Engineer: A loop tyrosine, hydrogen-bonded to several antibody backbone groups, marks this site on glycyl-tRNA synthetase subunit alpha from Bacteroidota. The binder is an antibody Fv.

The target sequence is MDFKKTFLFFSFLAYCTFQAQTLNLYGGADQDQYLGCLNCDTFDKNSIWNKYSDYGNVYSSKSIWNTYGNYGSSYSTYSPWSSYASYPPVIVDQDGNFFGFLTLNTYKSERSELELAHILCKYHEDIKTDINGWYEKLFR

The starting Fv is VH: QVQLVQSGAEVKKPGASVKVSCKASGYTSTNFAIHWVRQAPGQGLEWMGWIALPVGETKYAPRLQDRVTMTRDTSTSTVYMELSSLRSEDTAVYYCARKQLVSDMYWGQGTTVTVSS VL: DVVMTQSPLSLPVTLGQPASISCKSSQSRLDDDQPDIINWFQQRPGQSPRRLIYWVSKRASGVPDRFSGSGSGTDFTLKISRVEAEDVGVYYCMQSLDGVNTFGQGTRLEIK

Analyst: All structures and binding effects here are model predictions, so experiments might show otherwise. H: and L: mark the heavy and light chains, target residues have no prefix, and numbering runs sequentially along each chain. Each mutant is built on and compared with the incumbent, the best design so far.

Engineer: What do H:A33V, H:W50R and L:R29L do together?

Analyst: H:Ala33 grazes Ala29 and Tyr87, H:Trp50 rests on Ala29 and Asp30, and L:Arg29 hydrogen-bonds to the Asp32 backbone. The mutant is predicted to be strongly deleterious. No reliable binding pose emerges, and the three effects cannot be separated here.

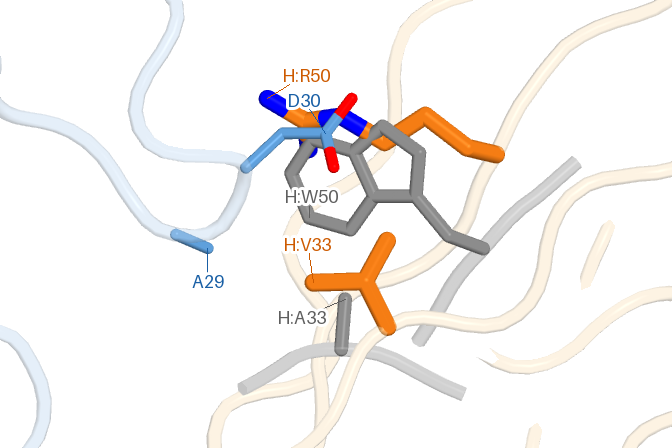
H:A33V and H:W50R beside Ala29 and Asp30, with old side chains gray, new ones orange and target residues blue. These views use one predicted model apiece and draw its polar contacts as dashes; some don't hold up in repeat predictions, and the text doesn't count them.

Engineer: And L:D98H, in CDR-L3?

Analyst: L:Asp98 only brushes Asp32. Replacing it is computed to be highly unfavorable, leaving the Fv's placement uncertain. So faint a contact does not explain the loss.

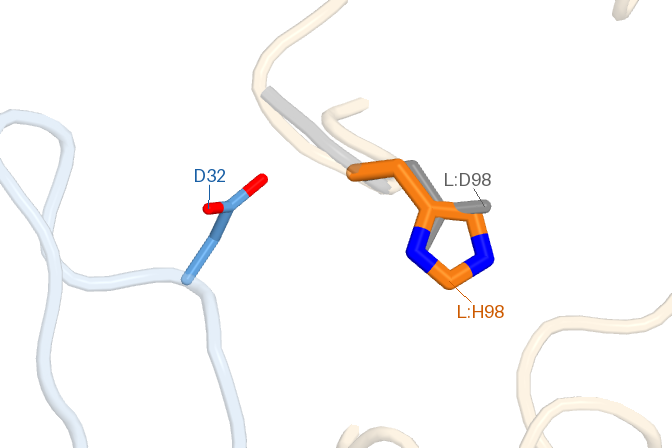
L:D98H near Asp32, with the mutant laid onto the earlier pose.

Engineer: What about L:D31F, in CDR-L1?

Analyst: L:Asp31 lies at the fringe of Lys45 and Asn46. The mutation is predicted to be severely deleterious, with no dependable pose. Phenylalanine may remove an attraction to the lysine or disturb the loop.

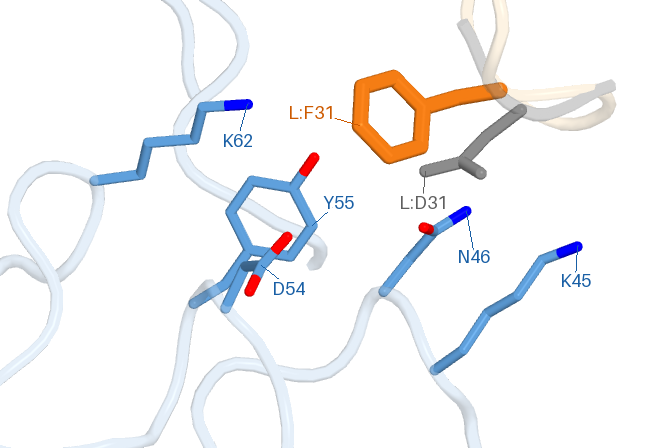
L:D31F overlaid on the earlier pose, near Lys45, Asn46 and Tyr55.

Engineer: Suppose H:N31D, H:A52H and H:L101S are combined?

Analyst: H:Asn31 skims Ser86, Tyr87 and Lys108, while H:Ala52 sits against Tyr87. H:Leu101 contacts Tyr26 and Gln31, and its backbone hydrogen-bonds to Gln31. The set is computed to be very unfavorable and yields no convincing complex. Crowding at Tyr87 or lost leucine packing could contribute.

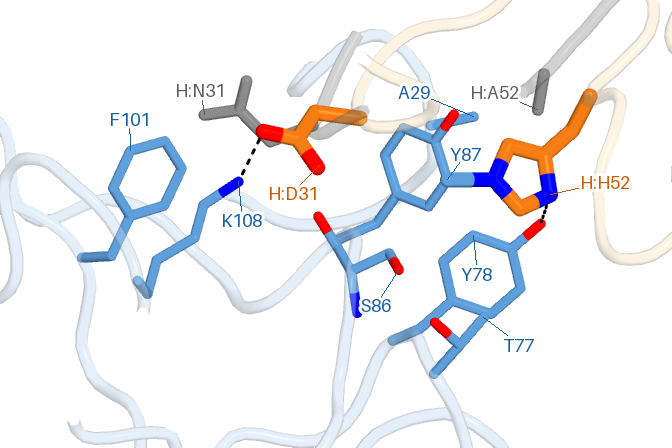
H:N31D and H:A52H among Ala29, Ser86, Tyr87 and Lys108.

Engineer: How do L:R29Y, L:W55R and L:G99N fare?

Analyst: L:Arg29 and the L:Gly99 backbone hydrogen-bond to Asp32, and L:Trp55 covers Tyr26, Val92, Asp95 and Gly96. This mutant is predicted to be strongly deleterious, without a trustworthy pose. Arginine may suit that partly nonpolar patch poorly, though its effect is not isolated.

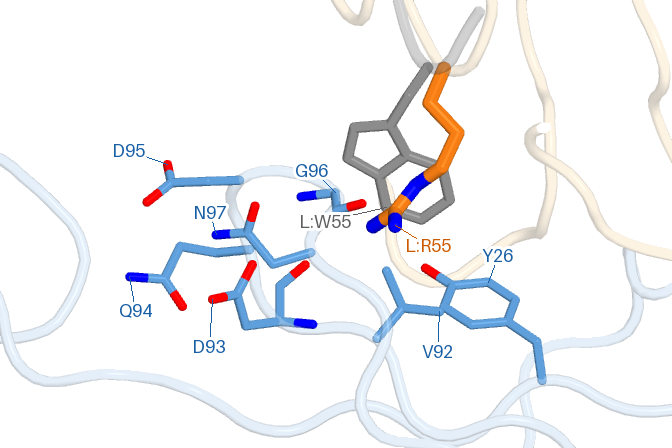
L:W55R laid onto the earlier pose, facing Tyr26, Val92, Asp95 and Gly96.

Engineer: What does H:W50R do alone?

Analyst: This CDR-H2 tryptophan lies against Ala29 and Asp30. The swap is computed to be highly unfavorable, and no reliable pose results. Despite the nearby acid, the spot seems to prefer a broad ring to a flexible cation.

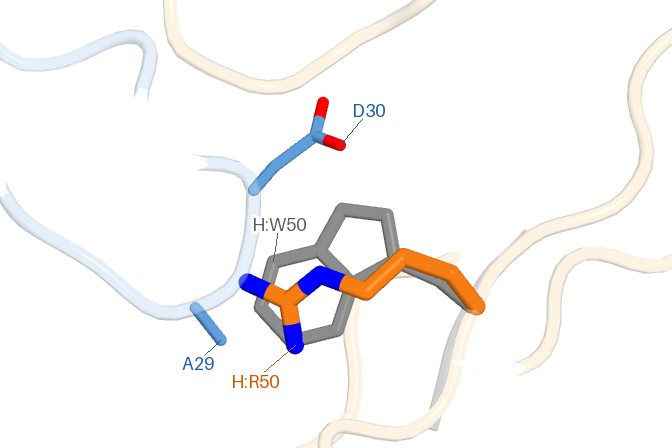
H:W50R superposed on the earlier pose, beside Ala29 and Asp30.

Engineer: And H:N31D alone?

Analyst: H:Asn31, in CDR-H1, makes only marginal contact with Ser86, Tyr87 and Lys108. Aspartate is predicted to be strongly beneficial, and this mutant becomes the incumbent. H:Asp31 packs against Ser86 and forms a salt bridge with Lys108, while H:Pro54 gains contact with Tyr87. Since side-chain size hardly changes, charge is the likely reason.

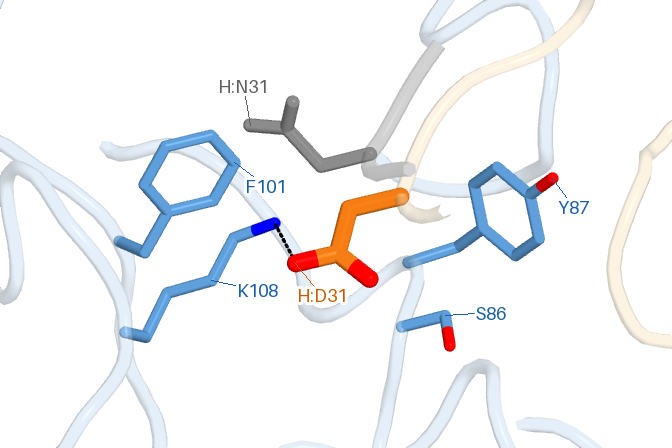
H:N31D with Ser86, Tyr87 and Lys108.

Engineer: What happens when H:L101S is added?

Analyst: The CDR-H3 leucine leans on Tyr26 and Gln31. Serine is computed to be very unfavorable. It holds no steady contact, H:Val102 leaves Val92, and H:Val55 leaves Thr77. New hydrogen bonds elsewhere apparently fail to offset the lost packing in this background.

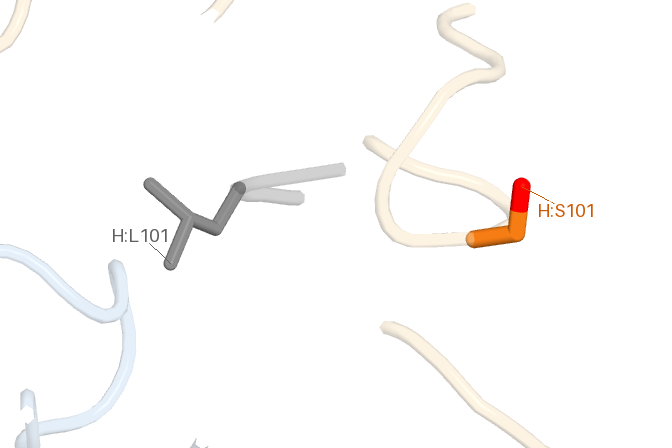
H:L101S, with the old binder laid onto the new pose.

Engineer: What if H:L101S comes with H:L53Y and H:P54D?

Analyst: Besides those H:Leu101 contacts, the H:Leu53 backbone hydrogen-bonds to Tyr87, and H:Pro54 rests on Ser86 and Tyr87. The trio is predicted to be beneficial, and all three mutations carry forward. H:Tyr53 keeps the backbone bond. H:Asp54 keeps the packing and adds hydrogen bonds to Ser86 and, through its backbone, Tyr87. H:Ser101 merely grazes Glu110. The two CDR-H2 mutations probably compensate for the serine, but their shares are unknown.

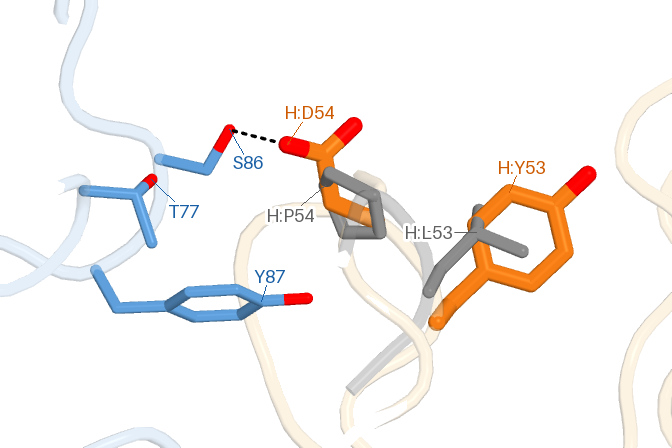
H:P54D and H:L53Y beside Thr77, Ser86 and Tyr87.

Engineer: How about H:D31N, H:A52L and H:V102P?

Analyst: H:Asp31 pairs with Lys108, H:Ala52 touches Tyr87, and H:Val102 touches Phe98. The combination is computed to be strongly unfavorable. Asparagine trades the salt bridge for a hydrogen bond, leucine meets Ala29, Tyr78 and Tyr87, and proline stays on Phe98. H:Ala33 loses its hold on Ala29, so crowding may compound the lost charge.

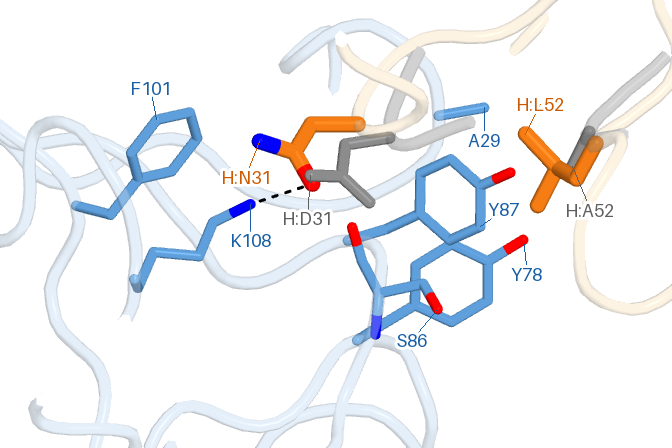
H:D31N and H:A52L among Ala29, Tyr78, Tyr87 and Lys108.

Engineer: What does H:W50R do in this incumbent?

Analyst: The tryptophan still covers Ala29 and Asp30. Here the mutation is predicted to be deleterious. Arginine scarcely reaches either residue, and CDR-H1 loses backbone bonds to Tyr87 and Ala29, suggesting that the ring helps seat the neighboring loop.

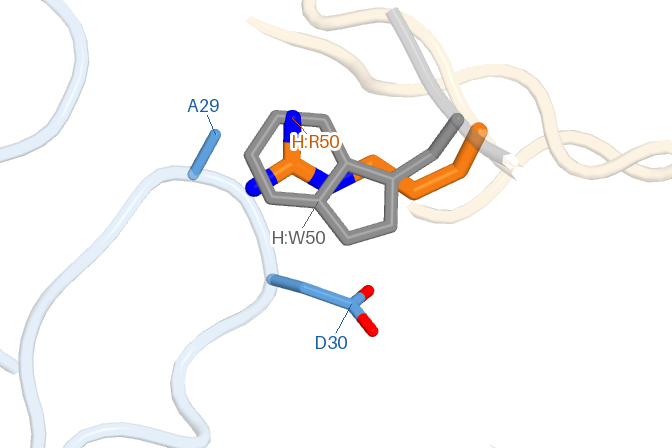
H:W50R next to Ala29 and Asp30.

Engineer: And H:F32V, in CDR-H1?

Analyst: H:Phe32 lies against Gln31 and Phe101. Valine is predicted to be neutral, so the incumbent stays. Its backbone bonds to Tyr87, while H:Thr30 loses its bond to Tyr87 and H:Ala33 its bond to Ala29. The changes may roughly cancel.

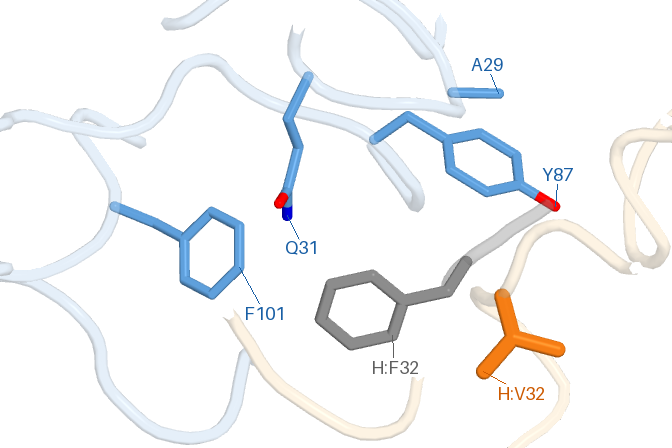
H:F32V with Gln31, Tyr87 and Phe101.

Engineer: What about H:F32M?

Analyst: It removes the same ring from Gln31 and Phe101. Binding is computed to be about unchanged, and phenylalanine is retained. Methionine just brushes Tyr87, so the ring's packing seems to contribute little.

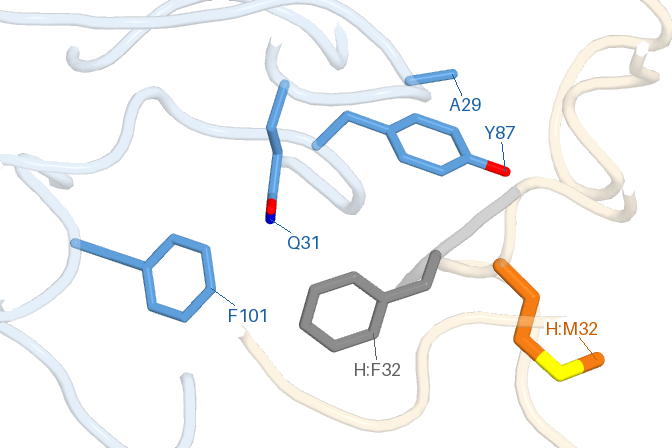
H:F32M with Gln31, Tyr87 and Phe101.

Engineer: What comes of L:P35E, L:S57I and L:G99Q?

Analyst: L:Pro35 contacts Asn24 and Tyr26, L:Ser57 skims Asp95, and the L:Gly99 backbone bonds to Asp32. Together the mutations are predicted to be severely deleterious. Glutamate keeps only a backbone bond to Tyr26, isoleucine meets Asp95, and glutamine touches Asp32 without the hydrogen bond. L:Trp55 also leaves Tyr26. Replacing proline and glycine may reshape their loops, but no single cause is established.

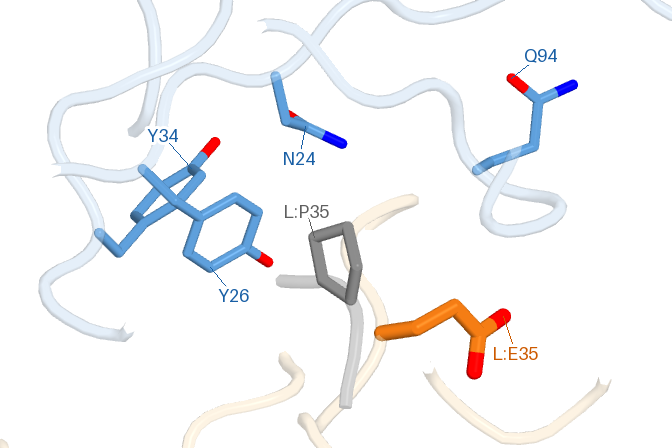
L:P35E near Asn24, Tyr26 and Tyr34.

Engineer: How does H:V55P fare, in CDR-H2?

Analyst: H:Val55 rests on Thr77. Proline is predicted to be neutral and is not kept. It hardly reaches Thr77 or Tyr78, and H:Asp54 loses its packing on Ser86 and Tyr87, so those contacts may be of modest value.

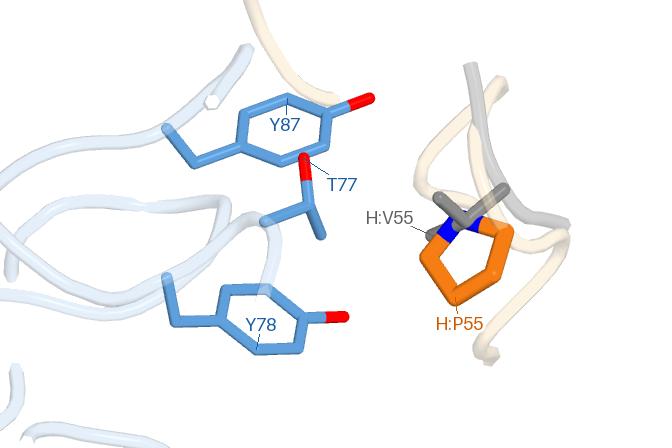
H:V55P beside Thr77, Tyr78 and Tyr87.

Engineer: And H:A33V by itself?

Analyst: H:Ala33 touches Ala29, and their backbones share a hydrogen bond. Valine is computed to be favorable and joins the incumbent. It packs against Ala29 without that bond. H:Phe32 replaces H:Thr30 in a backbone bond to Tyr87, H:Val55 reaches Tyr87, and H:Val102 reaches Val90. The extra nonpolar bulk may settle the heavy-chain loops more snugly.

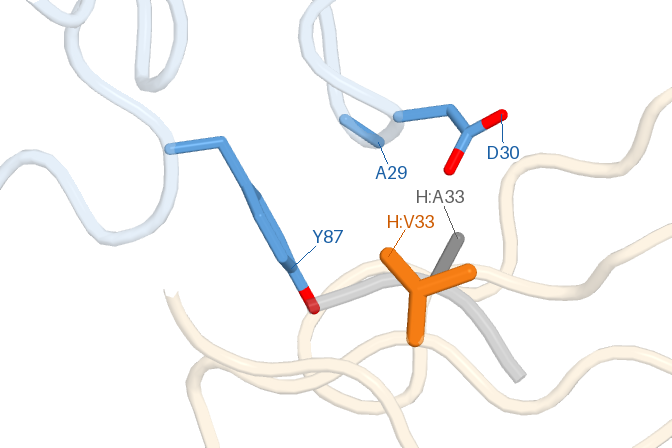
H:A33V with Ala29, Asp30 and Tyr87.

Engineer: What about H:D31T?

Analyst: H:Asp31 contacts Ser86 and forms the Lys108 salt bridge. Threonine is predicted to be deleterious. It keeps the Ser86 contact but offers Lys108 only a hydrogen bond, again suggesting that the charge matters.

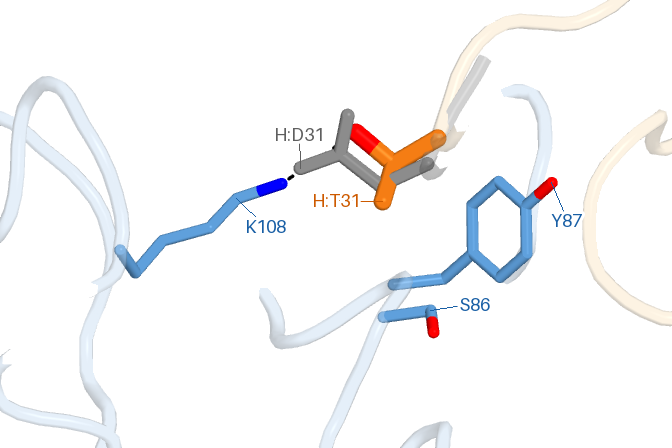
H:D31T beside Ser86, Tyr87 and Lys108.

Engineer: Which design ranks highest overall?

Analyst: The one carrying H:N31D, H:A33V, H:L53Y, H:P54D and H:L101S, computed to be far more favorable than the start.

Its sequence is VH: QVQLVQSGAEVKKPGASVKVSCKASGYTSTDFVIHWVRQAPGQGLEWMGWIAYDVGETKYAPRLQDRVTMTRDTSTSTVYMELSSLRSEDTAVYYCARKQSVSDMYWGQGTTVTVSS VL: DVVMTQSPLSLPVTLGQPASISCKSSQSRLDDDQPDIINWFQQRPGQSPRRLIYWVSKRASGVPDRFSGSGSGTDFTLKISRVEAEDVGVYYCMQSLDGVNTFGQGTRLEIK

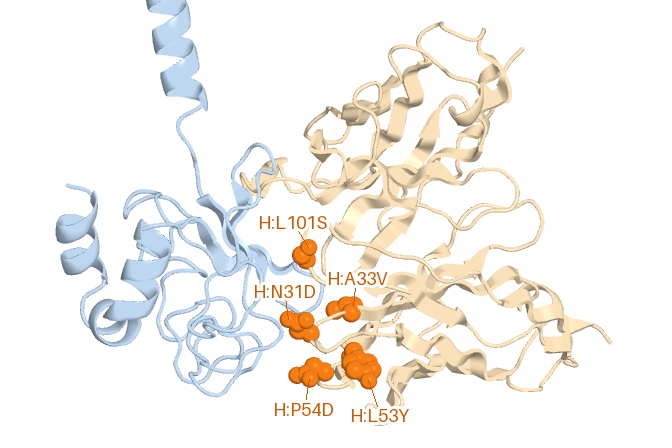
The whole final complex, with the target pale blue, the binder pale orange and side chains that differ from the start as orange spheres.

Engineer: So what does this target want from a binder?

Analyst: The predictions favor an acid facing Lys108, as in H:Asp31, a compact nonpolar side chain on Ala29, as in H:Val33, and the H:Trp50 ring over Ala29 and Asp30. They also favor H:Tyr53 with H:Asp54 beside Ser86 and Tyr87, where backbone hydrogen bonds surround the target's tyrosine. H:Phe32 and H:Val55 show some tolerance for change.

In the modeled interface, H:His35, H:Lys99 and L:Asn101 give Asp30 polar partners, L:Arg29 and L:Gly99 bond to Asp32, and L:Trp55 covers Tyr26 and Val92, though no mutant isolates these roles.

The predictions argue against neutralizing H:Asp31, replacing H:Trp50 with arginine, putting aromatic rings in place of L:Asp31 or L:Asp98, and making H:L101S without the accompanying CDR-H2 mutations. More tentatively, from combined mutants only, they favor keeping H:Ala52 and L:Gly99 small.